The target is a pyridoxamine 5'-phosphate oxidase family protein from Streptomyces.

Target sequence: MVQNNAFRALDRQECIGLLAKVPVGRVVYTRQALPAVLPVNFALDTDASVLLCTSATSDLVRAIDGSVVAFEGDEFDPVTRSGWSVVVTGRAAVVTDPAEHERLSRSGPGSWMPMRDEVFVRIASEVISGRELIGARAAL

Starting nanobody, numbered sequentially along the chain: QVQLQESGGGLVQAGGSLRLSCVASGRTISTLVMVWFRQAPGKERKFVAAIGSDGTLYAESVKGRFTISRDNAKNTVHLQMNSLKPEDTAVYYCHSSDFRSGVAYWGKGTQVTVSS

All structures and changes in binding described here are computational predictions, not laboratory measurements.

## Candidate 1: G52V

The G52V mutation lowers predicted affinity. In the parent sequence, G52 lies in CDR2 and only grazes the target's T46. The variant cannot be placed reliably on the target, so its contacts are unknown. A branched side chain may crowd this spot or restrict a backbone that glycine leaves flexible.

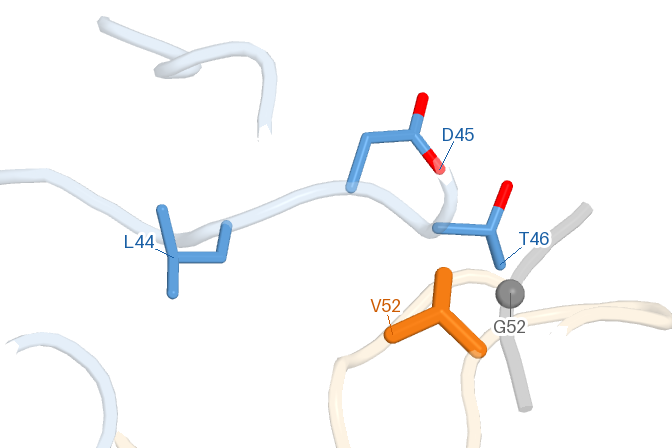
G52V beside target L44, D45 and T46, with the old side chain in gray, the new one in orange and target residues in blue. Each close-up shows one of several predicted models, with close polar atoms joined by dashes; a bond that most other predictions lack is treated as absent in the text.

## Candidate 2: A50Y

A50Y is predicted to bind about as well as the parent sequence. This CDR2 alanine scarcely reaches target T46, whereas tyrosine lies against L44, D45 and T46 and hydrogen bonds to the backbone of L44 and D45. Elsewhere, binder T31 gains contact with target S107, while binder F99 loses target L104. These changes may offset one another, and the mutation is not kept.

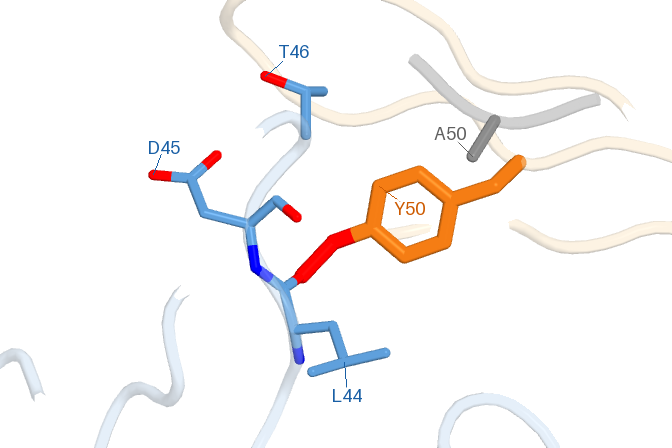
A50Y with target L44, D45 and T46.

## Candidate 3: D98L

The D98L variant looks like a far worse binder than the parent sequence in the model. D98, in CDR3, rests against target P109. Leucine might seem a natural partner for proline, but no dependable binding mode emerges. A small polar residue may suit the shape or solvent exposure of this part of CDR3 better.

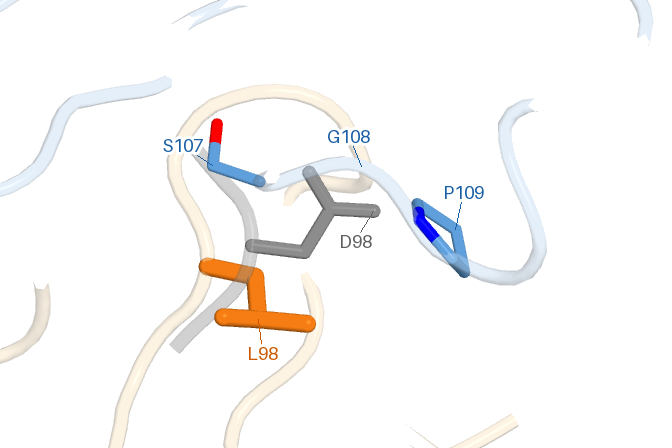
D98L near target S107, G108 and P109.

## Candidate 4: H95I/S101N

For H95I/S101N, computed affinity falls sharply. Both positions belong to CDR3: H95 hydrogen bonds to the backbone of target A20, and S101 brushes target N41. Isoleucine cannot supply that hydrogen bond, which is a plausible cost. However, the modelled complex is uncertain, and the effects of the two mutations cannot be separated.

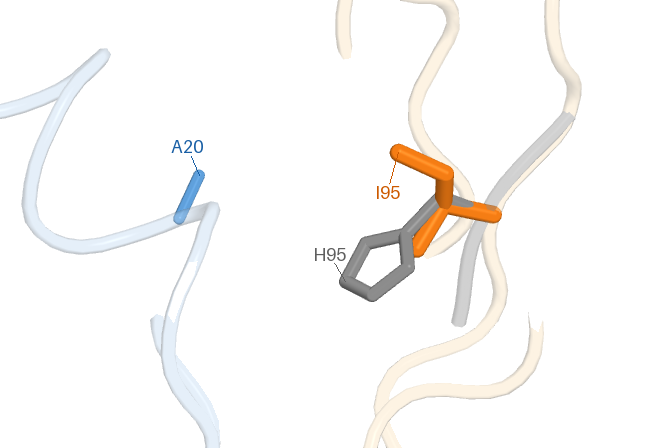
H95I near target A20, with the variant laid onto the parent's pose.

## Candidate 5: T56H/R100N

In the T56H/R100N variant, predicted binding is much weaker than in the parent sequence. T56, in CDR2, has only marginal contact with target T46. R100, in CDR3, forms a salt bridge with target E118, hydrogen bonds to the backbone of L104 and S105, lies against C53, S105 and W112, and binds N41 through its own backbone. The variant has no reliable placement. Asparagine lacks arginine's reach and charge, making R100N the likelier cause, although this pair does not isolate it.

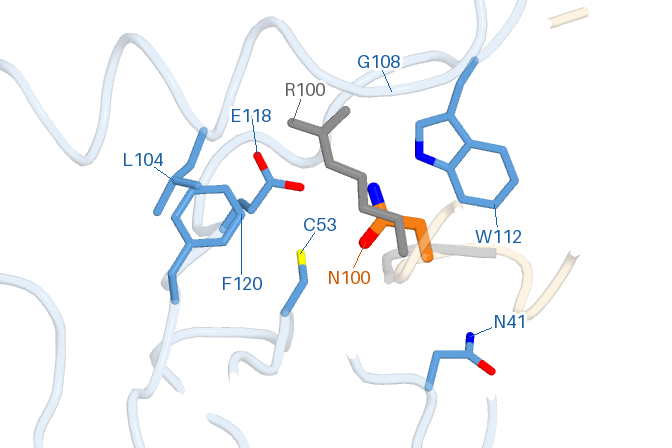
R100N laid onto the parent's pose, among target N41, C53, L104, G108, W112, E118 and F120.

## Candidate 6: I51Q

I51Q reduces the expected affinity. This CDR2 isoleucine makes little contact with the target beyond a touch on T46, and the model cannot settle on a complex for the variant. The contacts do not explain the decline. Position 51 usually faces into the nanobody fold, so a polar glutamine may weaken the support beneath CDR2.

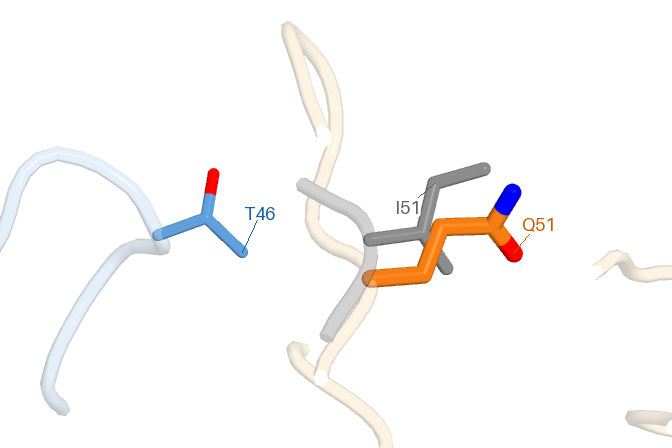
I51Q near target T46.

## Candidate 7: R100I

As a variant of the parent sequence, R100I is a far weaker predicted binder, and its position on the target is unresolved. Isoleucine offers hydrophobic surface but can neither pair with target E118 nor donate side-chain hydrogen bonds to the backbone of L104 and S105. Since variants with polar and nonpolar replacements both fare badly, this site appears to need arginine's combination of length, charge and hydrogen bonding.

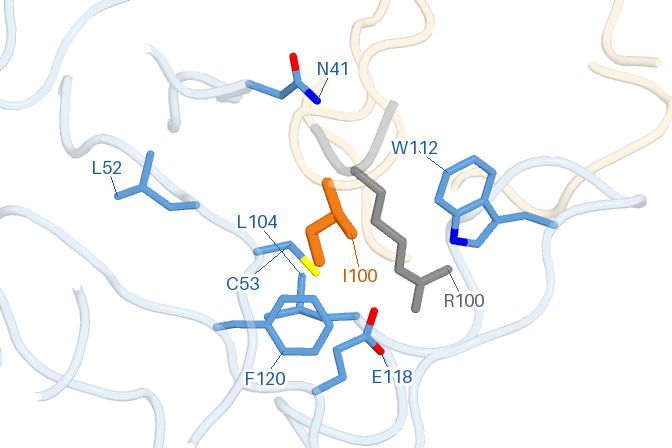
R100I laid onto the parent's pose, among target N41, L52, C53, L104, W112, E118 and F120.

## Candidate 8: L32N/G52Y

L32N/G52Y appears in the prediction to be a poorer binder than the parent sequence. L32, in CDR1, normally sits against target S107, and asparagine makes it more polar. Tyrosine adds a large ring at position 52, beside target T46. With no trustworthy complex to inspect, either mutation could be responsible, though the result echoes that of G52V.

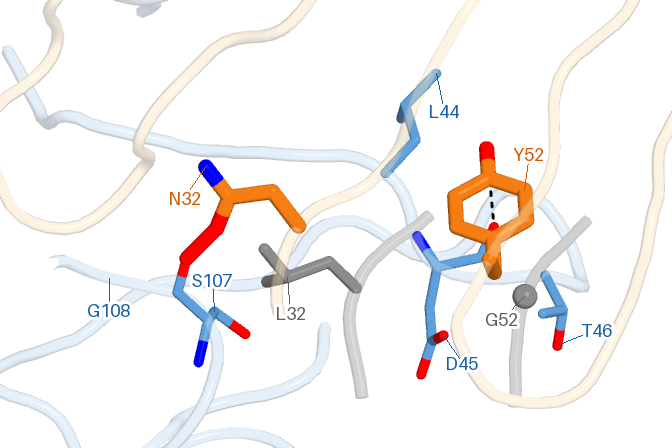
L32N/G52Y with target L44, D45, T46, S107 and G108.

## Candidate 9: V33L

With V33L, computed affinity rises substantially. In CDR1, V33 only skims target L44, D45 and T46, where a strand runs into a loop. Leucine reaches farther and fits against L44 and T46, while binder W106 gains contact with target K21. The extra carbon probably fills a gap without adding a polar group that needs a partner. This candidate becomes the parent sequence.

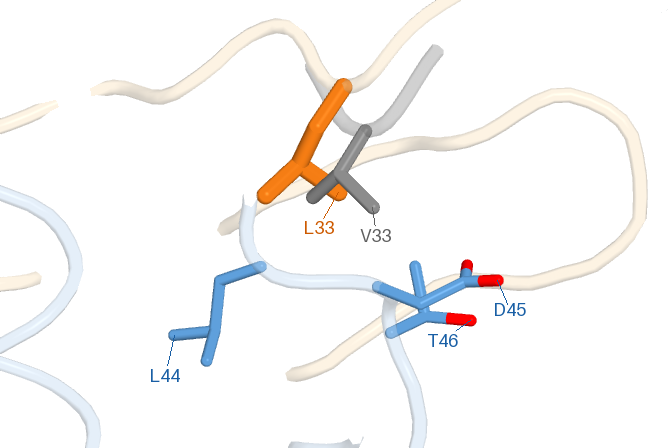
V33L beside target L44, D45 and T46.

## Candidate 10: S101G

In the S101G variant, modelled binding is weaker than in the parent sequence. Serine and glycine both make only glancing contact with target N41. The differences lie nearby, as binder D98 gains contact with target P109 and binder R100 loses target W112. Glycine may loosen CDR3 next to its key arginine, so serine is retained.

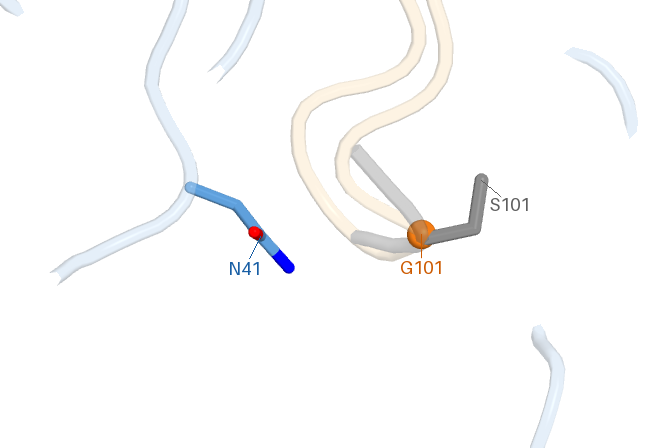
S101G near target N41.

## Candidate 11: R27Y

R27Y increases predicted affinity. In the current parent sequence, this CDR1 arginine hardly touches target G108. Tyrosine lies against both G108 and P109, plausibly because a flat ring suits an exposed glycine and proline surface. Binder D98 gains contact with P109, and binder R100 gains G110 and S111 while losing W112. A backbone hydrogen bond between binder G26 and target G110 also disappears. R27Y is carried forward with V33L.

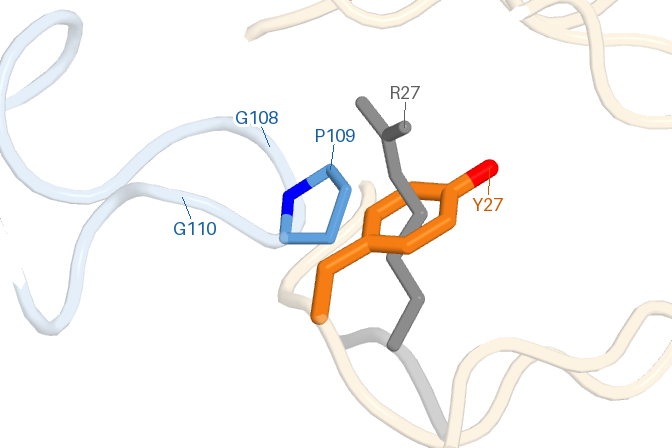
R27Y along target G108, P109 and G110.

## Candidate 12: A104E

A104E is expected to bind far more weakly than the parent sequence. This CDR3 position touches target P23 as either alanine or glutamate, but binder W106 loses its contact with target K21. That seems too little to explain so large a drop. Placing a charged group against a nonpolar proline may carry a desolvation cost.

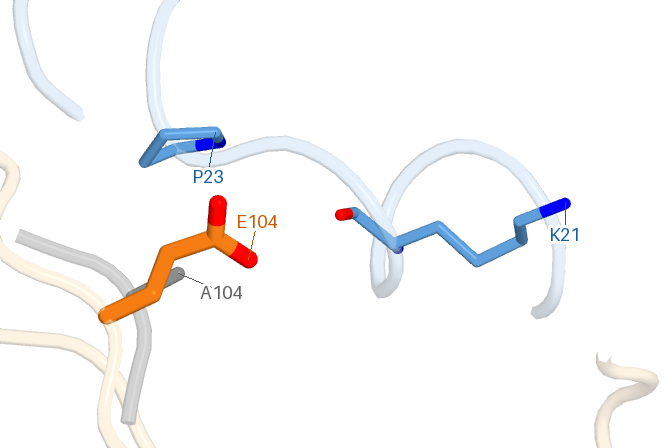
A104E near target K21 and P23.

## Candidate 13: G52R/D98S

The modelled G52R/D98S variant looks like a worse binder than the parent sequence. Where glycine barely reaches the target, R52 forms salt bridges with target D45 and E100, but also approaches the like-charged R122. S98 keeps the contact with target P109 and adds a hydrogen bond to its backbone. Binder T28 and L32 gain interactions with target G108, while the R100 contact with G110 and the W106 contact with K21 are lost. Repulsion or crowding at position 52 may outweigh the gains, but neither mutation is tested alone.

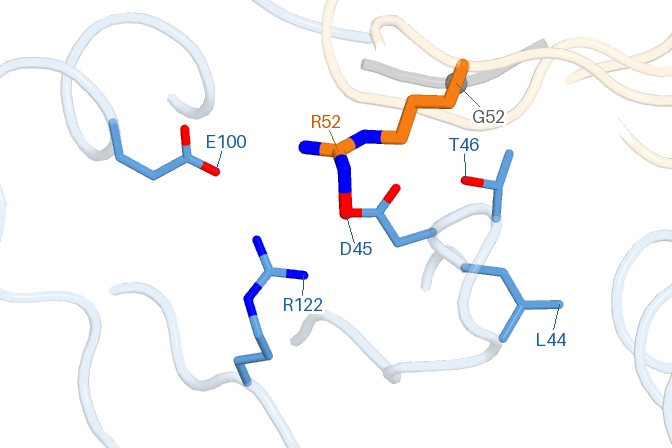
G52R with target L44, D45, T46, E100 and R122.

## Candidate 14: S97F

For S97F, predicted affinity drops steeply. The small CDR3 serine sits against target P23, and with phenylalanine the model finds no convincing complex. Although aromatic rings often pair well with proline, this position probably lacks the room for one.

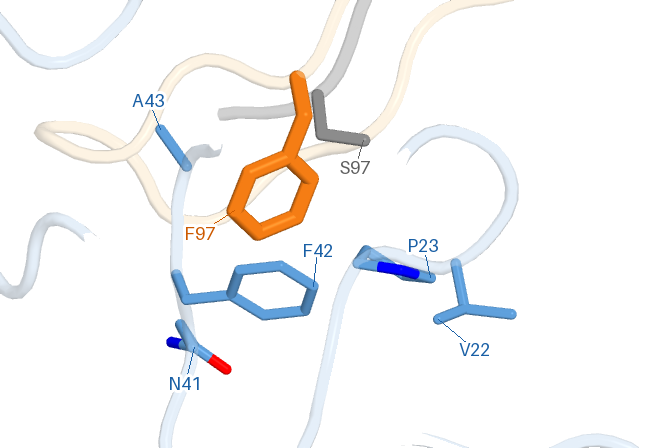
S97F laid onto the parent's pose, near target V22, P23, N41, F42 and A43.

## Candidate 15: T56V

In the T56V variant, computed binding is about as strong as in the parent sequence. Valine replaces threonine's hydroxyl with a methyl group, and both residues remain on the fringe of target T46. The hydroxyl appears to contribute little, and the parent sequence is unchanged.

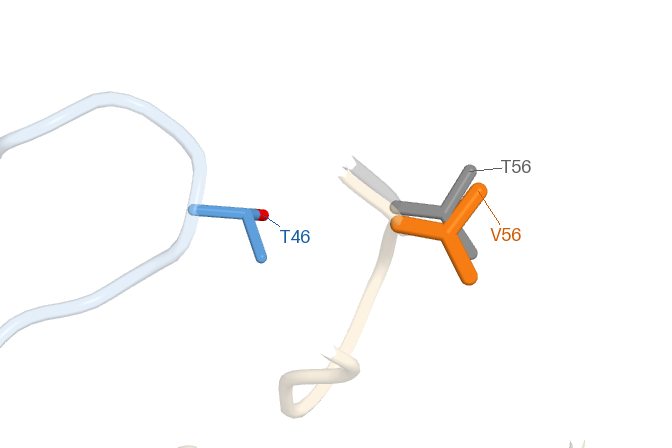
T56V near target T46.

## Candidate 16: T28H/D54A

Together, T28H/D54A raise predicted affinity. In CDR1, H28 forms a backbone-to-backbone hydrogen bond with target G108, which threonine only grazes. In CDR2, D54 has no stable target contact, whereas A54 touches D47 and hydrogen bonds through its backbone to D45. Binder G55 gains a backbone hydrogen bond to target T46, and framework F47 meets Q13, although L33 loses T46 and R100 loses G110. Removing a negative charge near target D45 and D47 may let CDR2 approach more closely, but the benefit cannot be assigned to either mutation. Both enter the parent sequence.

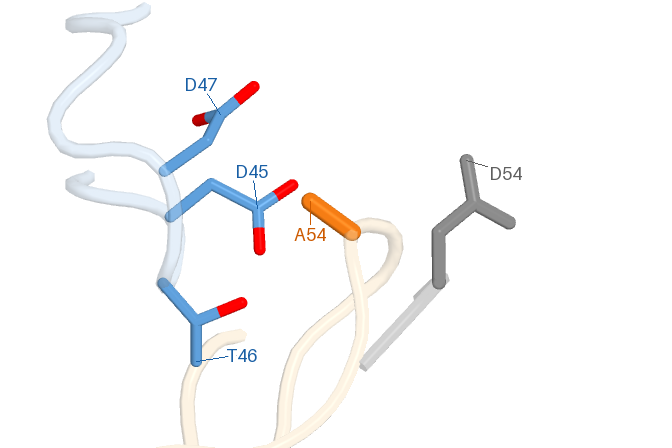
D54A beside target D45, T46 and D47.

## Candidate 17: G26V

G26V is predicted to be about as effective a binder as the parent sequence. In CDR1, valine makes firmer contact with target P109 than glycine does, and binder S53 gains a hydrogen bond to target D45. However, binder Y27 loses its contacts with G108 and P109. The valine seems to trade one contact with this loop for another, and it is not adopted.

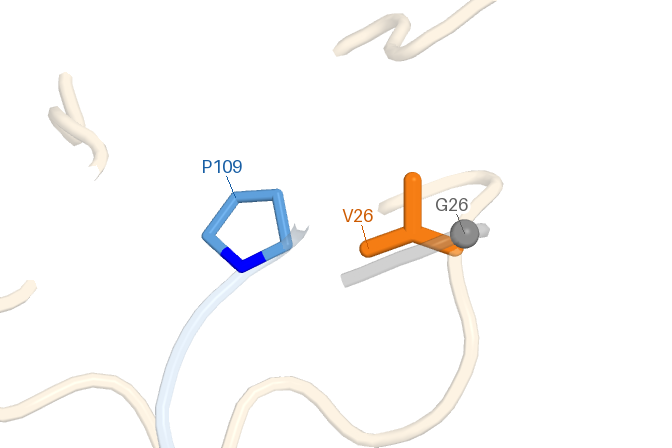
G26V beside target P109.

## The resulting design and the target's preferences

The best design is candidate 16, which carries R27Y/T28H/V33L/D54A. Its interface is modelled with confidence, and its predicted binding is far better than that of the starting nanobody.

Final sequence: QVQLQESGGGLVQAGGSLRLSCVASGYHISTLLMVWFRQAPGKERKFVAAIGSAGTLYAESVKGRFTISRDNAKNTVHLQMNSLKPEDTAVYYCHSSDFRSGVAYWGKGTQVTVSS

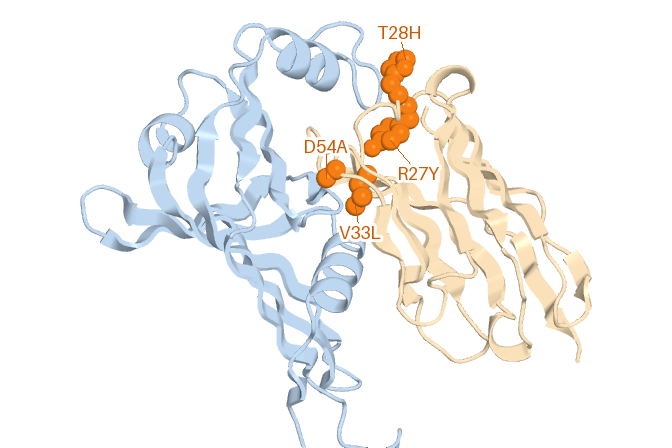
The final complex, with the target in pale blue, the binder in pale orange and the side chains that differ from the start as orange spheres.

The predictions favor an interface anchored by CDR3. Binder R100 pairs with target E118 and hydrogen bonds to the backbone of L104, S105 and S107. Beside it, F99 fills a largely hydrophobic site formed by target F42, A43, L51, C53 and F120, although no substitution tests its importance. Against the target helix bearing Q13 to K21, the model places binder F37, F47 and L57, with H95 hydrogen bonding to the backbone of A20.

Around this core, the predictions favor leucine at binder position 33, against target L44, and an aromatic ring at position 27, over G108 and P109. They also favor H28 and A54 as a pair, with backbone hydrogen bonds to target G108 and D45, which suggests keeping negative charge away from the target's acidic D45 and D47.

Near target P23, small uncharged residues are preferred at binder positions 97 and 104. The predictions argue against replacing R100, enlarging G52, making I51 polar, or introducing leucine at 98 or glycine at 101. Added contacts alone, as with A50Y and G26V, do not ensure better predicted binding when others are lost in exchange.